Shaping an antibody interface against RcsF

The target is the Rcs stress response protein RcsF from Motilimonas, possibly just one domain of it: MRKTTLLSTCILVSFVSGCSNYRFHSNVDKENFEQYFKPSQVKVYEKAELAELNYIPLTTVEGSVCKQLEHEAKPTFADARTQARLAAADAGANGIIFSSCIETQDEVCIEATLCYGQAIKVAQ

The starting design is an antibody Fv with chains VH and VL: VH: EVKLVESGGGLVKPGGSLKLSCAASGFTFSKYFISWIRQTPEKRLEWVATINLPIDVIYYPDSVKGRFTISKDNARNTLYLQMSSLRSGDTALYYCTRSPTAMGRFLVWGQGTTVTVSS VL: DVLMTQTPLSLPVSLGDQASISCRSSQSLLKSNGNTYFEWYLQKPGQSPKLLIYKVSNRLSGVPDRFSGSGSGTDFTLKISRVEAEDLGVYYCFQYLNNQLTFGSGTKLEIK

Folding the sequences together gives this model.
């Protein structure tokens, strides 16, 4: 019953104008909901903060957002950073250090944003 | 016009060295990823090296690591592949190619330059 | 390393036939971001490779709709509904998971 209520609420939000900005593949399921919140598991650090912490560098990650059609939303660096945090979580990280973001394009993406970061594991 | 042109291929003996060039034109070189991909005489496509120019990170497969080195000249919009300790298995047509990420959508390719390693 | 097993290696057809090419990866190419790190390339005689399909099923602009890509995780298929002379060449599957790039061995599409 409670899961049905949650599903109904998500469908109602999908009919409200705000849902047009989300890139969900399905209306409401637990897997998509967890993917939406998974980037928050990765804390953003500045280099200065890490001087006083024990951490292990894992890998460099890339987040990207692509606009293919003129009427689609303009890609933002914030969206690209969220994608990079998701990639860091997939790599087993609990932290990320962002290095740079750029705007770019190609034959598929008329506009795109890319952000790079170092995925890290910070000891607690 | 967006363009990549490879040069510097040739015939070389095993153990020798060769430096390939990839000249870029028609785009901001430093915003993209450039990869070297080779095609063997058997028509296999093999990844050789990638540079992520936005962050100056370079990737190599184990098969060439320690023998091949990517370098760049931003003023000339040119990427180089320095090849050392060459083997017969390095005989191939060497392409450079551009992608918006290091890792896919290879949308711009050069015509390739041939390297032949033979006694 | 991710292994890419492509079948068949040679696919003789008559013009107008349907063609089907399979590619299998040794591990899932799907990541949590919902992307599958898989592409199809065509190399026509005398040309460099050209991207046909990215992220499993997305045709590059200008690729005819007789080409369709499908698959999930580890198993991928390229179909050509009616083969034309311009479709002849070598088809490569490609994966780029975790900063490692691997092409399949290729499938040569050729006339019987």

Numbering runs sequentially along each chain. Binder residues carry VH or VL, and all others belong to the target. Every structure and every effect on binding here comes from computation rather than experiment.

At the start, VH CDR-H2 lies against the target's strand residues I102 and Y116, while CDR-H1 hydrogen bonds to the backbone at E103 and Q105. CDR-H3 meets an acidic loop, forming salt bridges from VH R98 to E107 and VH R105 to D106. VL reaches Q68, V108 and the helical residues K38 and D90.

Problem. VH Y32 hydrogen bonds to the Q105 backbone, VL S32 bonds to K38 and D90, and VL N99 has no lasting contact. Do VH Y32I, VL S32I and VL N99L make a better or worse predicted binder?

Solution. A far worse one, with no reliable placement on the target. Isoleucine's side chain cannot hydrogen bond, which may matter at either position 32, but the changes are not separated.

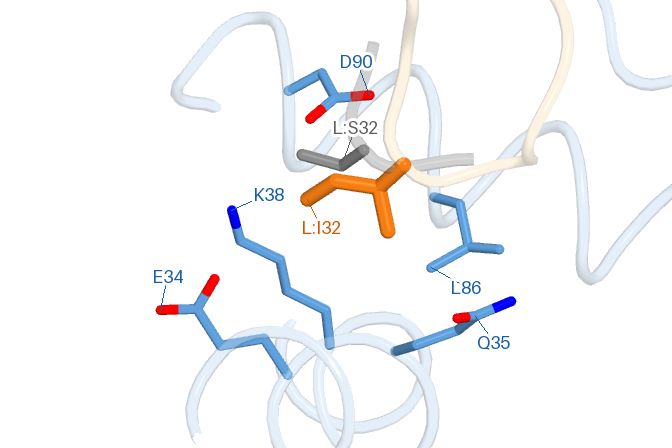
VL S32I near target Q35, K38, L86 and D90, with the old side chain gray, the new one orange and target residues blue. In every panel, a dashed line is a polar contact in that particular model; only those that persist from model to model count as bonds in the text.

Problem. VH P54 rests on I102, VH P100 rests on D106, and VH A102 grazes E62. Does a variant with VH P54S, P100D and A102S gain or lose predicted affinity?

Solution. It loses a great deal, and its position becomes uncertain. Aspartate beside acidic D106 and serine beside nonpolar I102 are both plausible causes.

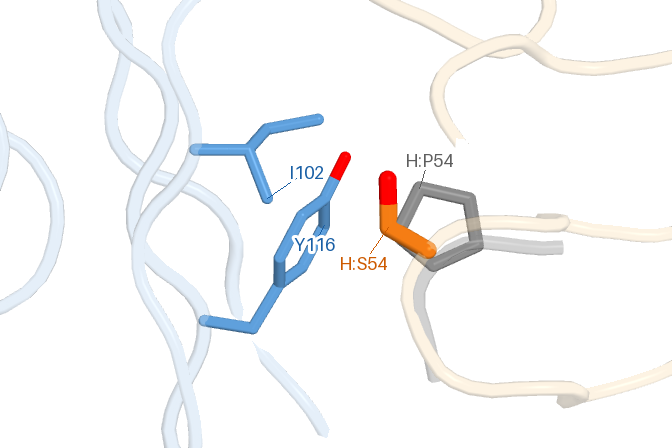
VH P54S near target I102 and Y116, with the variant laid onto the earlier design's pose.

Problem. VH I55 lies against Y116. Is the modelled interaction likely to be reinforced by VH I55V?

Solution. No, likely undermined. Valine still meets Y116, but VH K31 loses its hydrogen bond to the E103 backbone. The shorter side chain may seat the neighboring loops differently.

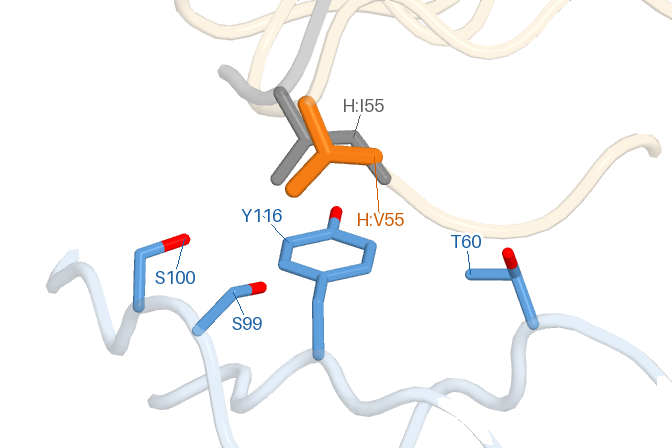
VH I55V near target T60, S100 and Y116.

Problem. VH F33 brushes E62 and Y116, VL K31 brushes D90, and VL L101 makes no regular contact. Up, down or flat: predicted binding after VH F33L, VL K31Y and VL L101P?

Solution. Sharply down, with no dependable bound arrangement. Losing a positive charge near D90 or distorting CDR-L3 with proline could contribute, though such light contacts explain little.

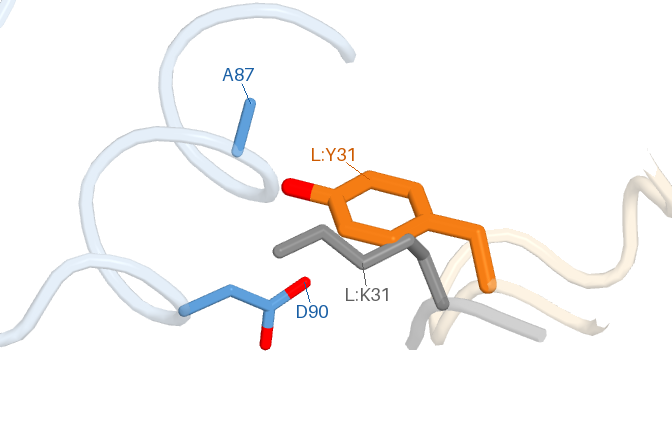
VL K31Y near target A87 and D90.

Problem. VH I55 meets Y116, VH L107 meets E107, and VH Y59 has no persistent contact. Do VH I55L, Y59G and L107F improve modelled complementarity?

Solution. No, predicted binding worsens greatly, and the complex cannot be placed with confidence. Two contacting side chains change shape while glycine may loosen CDR-H2, so the cause is unresolved.

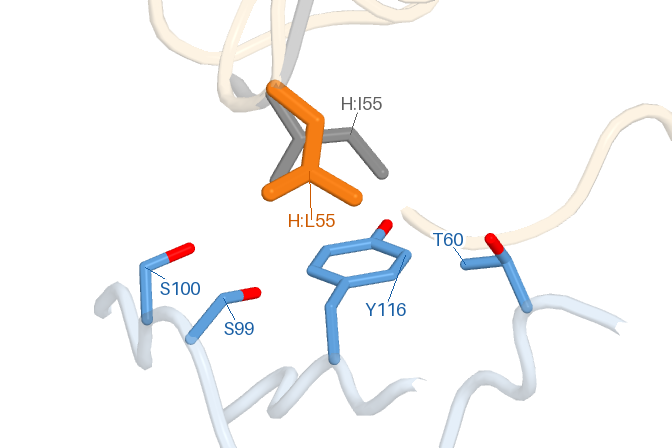
VH I55L near target T60, S100 and Y116, with the variant superimposed on the earlier design's pose.

Problem. VH Y32 hydrogen bonds to the Q105 backbone. Could you tell me whether VH Y32H improves predicted affinity?

Solution. No, it drops. Histidine only skims Q105, and the bond from VH K31 to E103 also disappears. Tyrosine's longer reach probably helps hold CDR-H1 along this backbone.

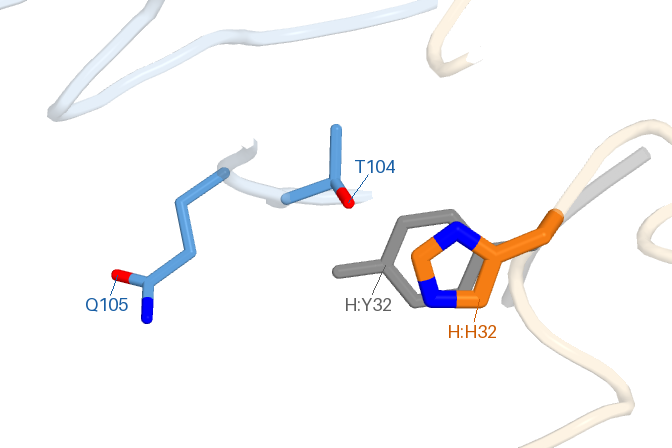
VH Y32H near target T104 and Q105.

Problem. VH A102 makes slight contact with E62. Does VH A102R give a better or worse predicted binder?

Solution. A worse one. Arginine also just grazes E62 and forms no salt bridge, so a nearby opposite charge is not enough. The contacts do not explain the loss.

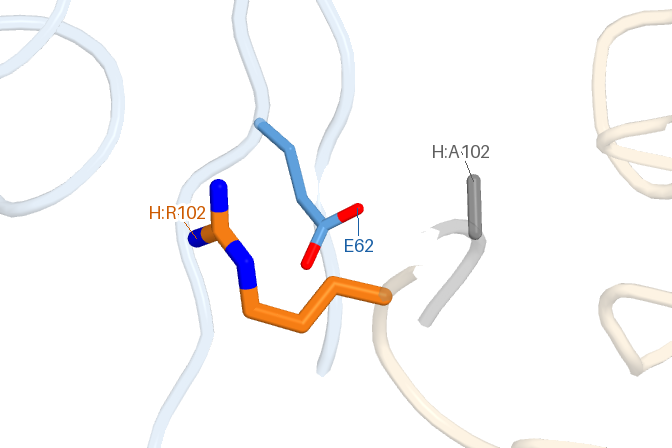
VH A102R near target E62.

Problem. VH P54 sits against I102. Does the VH P54V variant gain or lose predicted affinity?

Solution. It gains, and becomes the running best. The binder settles differently, with valine touching both I102 and Y116. VH K31 now leans on I102, and VH N52 hydrogen bonds to Y116. A branched nonpolar side chain, free of proline's backbone constraint, seems to suit this hydrophobic patch.

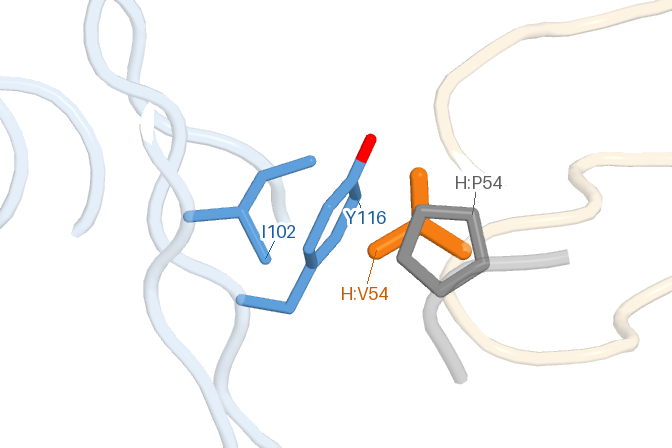
VH P54V near target I102 and Y116.

Problem. In the running best, VH I55 contacts Y116, VH T101 contacts L114, and VH V108 brushes E107. Is the modelled interaction likely to be reinforced by VH I55V, T101V and V108Y?

Solution. No, likely badly undermined. The binder moves, with VH V55 still on Y116 and VH Y108 lying against E107 and hydrogen bonding to it. VH V101 only skims its neighbors, including E62 and L114. VH I55V already hurt alone, and losing the hydroxyl at VH 101 may add to the cost.

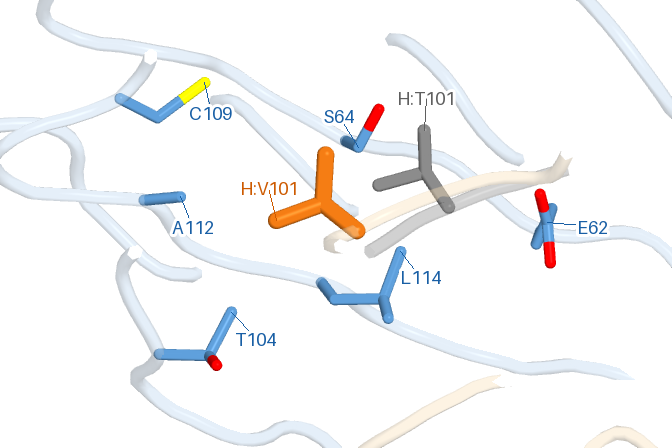
VH T101V near target E62, T104, C109, A112 and L114.

Problem. VH P100 touches D106, VH T101 touches L114, and the VH A102 backbone now hydrogen bonds to E62. Up, down or flat: predicted binding after VH P100L, T101S and A102I?

Solution. Up, so these changes join VH P54V in the running best. The binder shifts, and leucine spreads across T104, Q105, D106 and C109. Serine hydrogen bonds to E62, while isoleucine has no lasting contact. Broader packing and a well-placed hydroxyl probably help, but no change is tested alone.

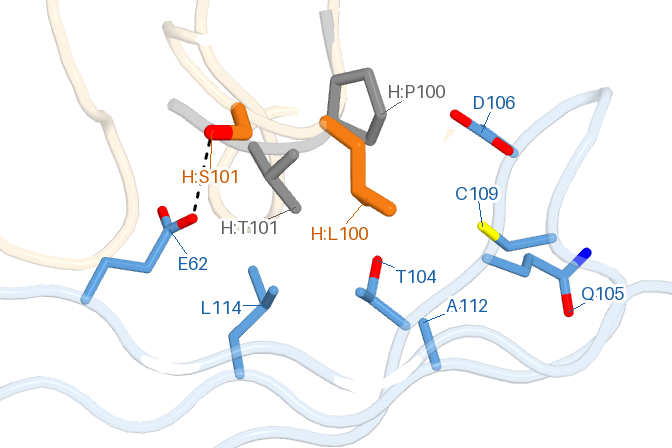
VH P100L and T101S near target E62, T104, Q105, D106, C109 and L114.

Problem. VH L107 now lies along D106, E107 and V108, while VH L53 and V57 have no regular target contact. Do VH L53P, V57L and L107I improve modelled complementarity?

Solution. No, predicted binding worsens. VH L57 reaches T60, VH I107 retains only E107, and VH P53 stays clear of the target. Either the reduced packing or an altered CDR-H2 backbone might be responsible.

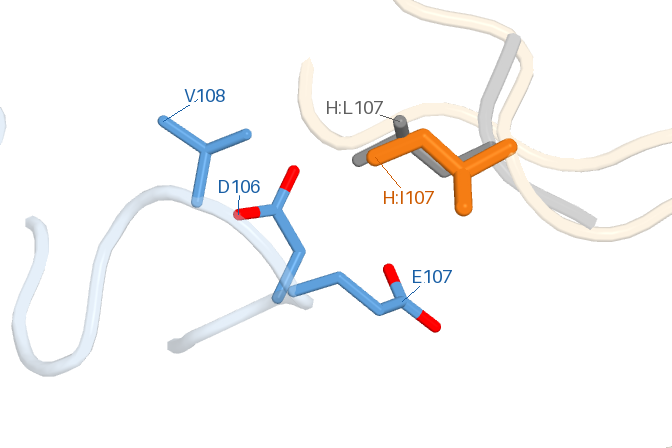
VH L107I near target D106, E107 and V108.

Problem. VH L53 makes no sustained contact with the target. Could you tell me whether VH L53P alone improves predicted affinity?

Solution. No, it drops. Proline makes no contact either, so the effect is presumably indirect. It may strain the loop that presents VH N52, V54 and I55.

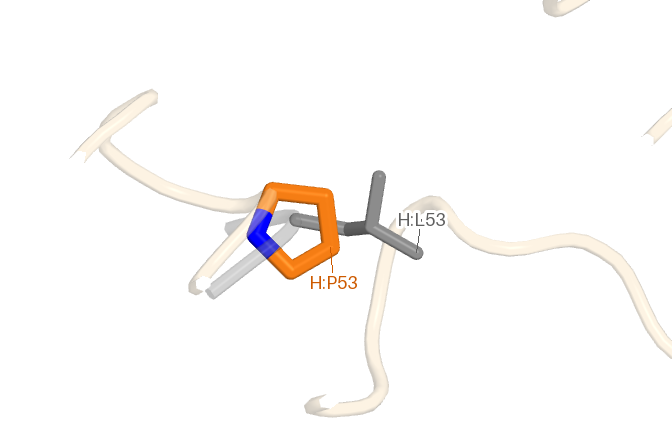
VH L53P, with no target residue close enough to be drawn.

Problem. The framework residue VL Y54 hydrogen bonds to Q68 and rests on V108. Does VL Y54W make a better or worse predicted binder?

Solution. Neither; it stays comparable and is not carried forward. Tryptophan lies against both Q68 and V108, and its larger ring may offset the lost hydrogen bond.

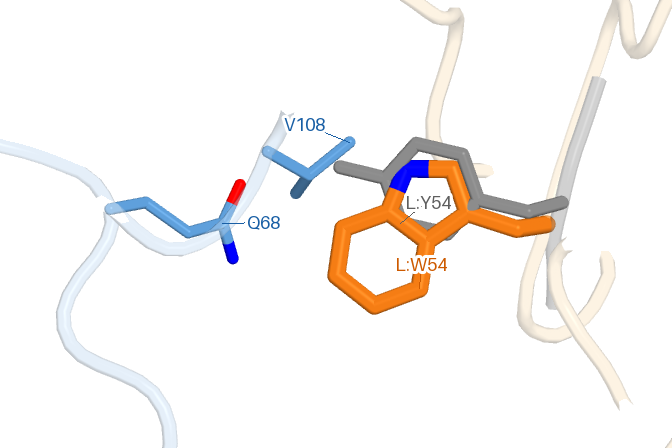
VL Y54W near target Q68 and V108.

Problem. VH L107 contacts D106, E107 and V108. Does the variant with only VH L107I gain or lose predicted affinity?

Solution. Neither; it is about unchanged, and leucine stays. Isoleucine keeps just the E107 contact, so the others appear dispensable. This points toward VH L53P as the main liability when they were combined.

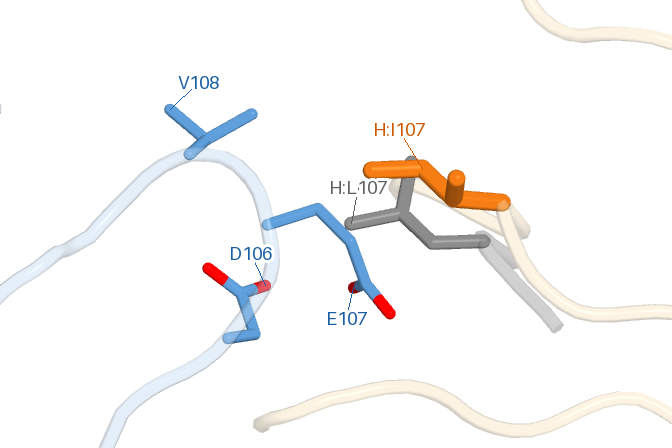
VH L107I near target D106, E107 and V108.

Problem. VH I34 and L53 have no stable target contact, and VL L60 grazes V108. Is the modelled interaction likely to be reinforced by VH I34F, VH L53P and VL L60F?

Solution. No, likely undermined. VL F60 settles against E107 and V108, VH F33 against Y116, and VL S32 against L86, while neither new VH residue engages the target. However, VH K31 loses I102 and E103, and VH N52 loses its bond to Y116. This fits a disturbance from VH L53P, though VH I34F may contribute.

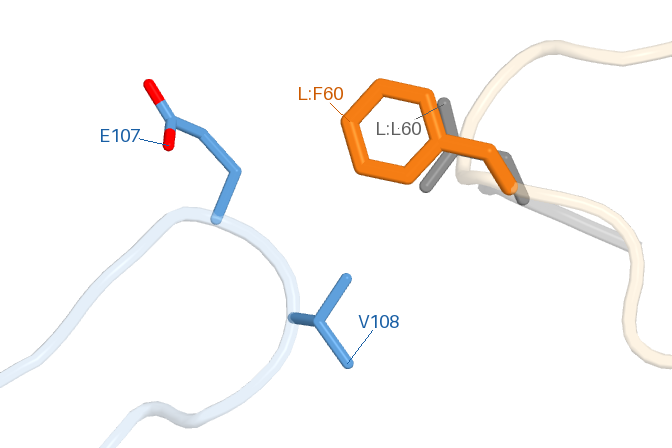
VL L60F near target E107 and V108.

The best design overall carries VH P54V, P100L, T101S and A102I. It has a confidently modelled interface and is predicted to bind far better than the start: VH: EVKLVESGGGLVKPGGSLKLSCAASGFTFSKYFISWIRQTPEKRLEWVATINLVIDVIYYPDSVKGRFTISKDNARNTLYLQMSSLRSGDTALYYCTRSLSIMGRFLVWGQGTTVTVSS VL: DVLMTQTPLSLPVSLGDQASISCRSSQSLLKSNGNTYFEWYLQKPGQSPKLLIYKVSNRLSGVPDRFSGSGSGTDFTLKISRVEAEDLGVYYCFQYLNNQLTFGSGTKLEIK

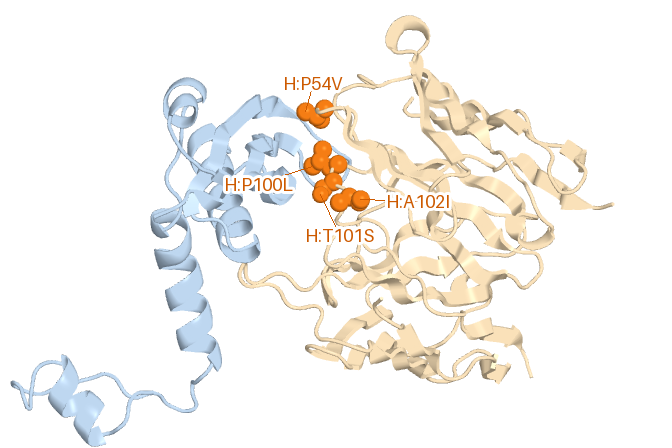
The final complex, with the target pale blue, the binder pale orange and side chains that differ from the start as orange spheres.

The predictions favor covering the target's I102 and Y116 with branched nonpolar side chains, valine at VH 54 and isoleucine at VH 55, supported by a hydrogen bond from VH N52. Along the E103 to Q105 backbone, they favor keeping the hydrogen bonds of VH K31 and Y32.

At the acidic loop, the favored design retains the salt bridges from VH R98 and R105, although neither residue was varied. It pairs leucine at VH 100 with serine at VH 101 facing E62, supported only as a set with VH I102. Leucine or isoleucine serves at VH 107, and tyrosine or tryptophan at VL 54. VL S32 and the VL N33 backbone add hydrogen bonds to D90 and Q35.

The predictions argue against proline at VH 53, histidine at VH 32, valine at VH 55 and arginine at VH 102. They also caution against trading established hydrogen bonds for extra packing elsewhere.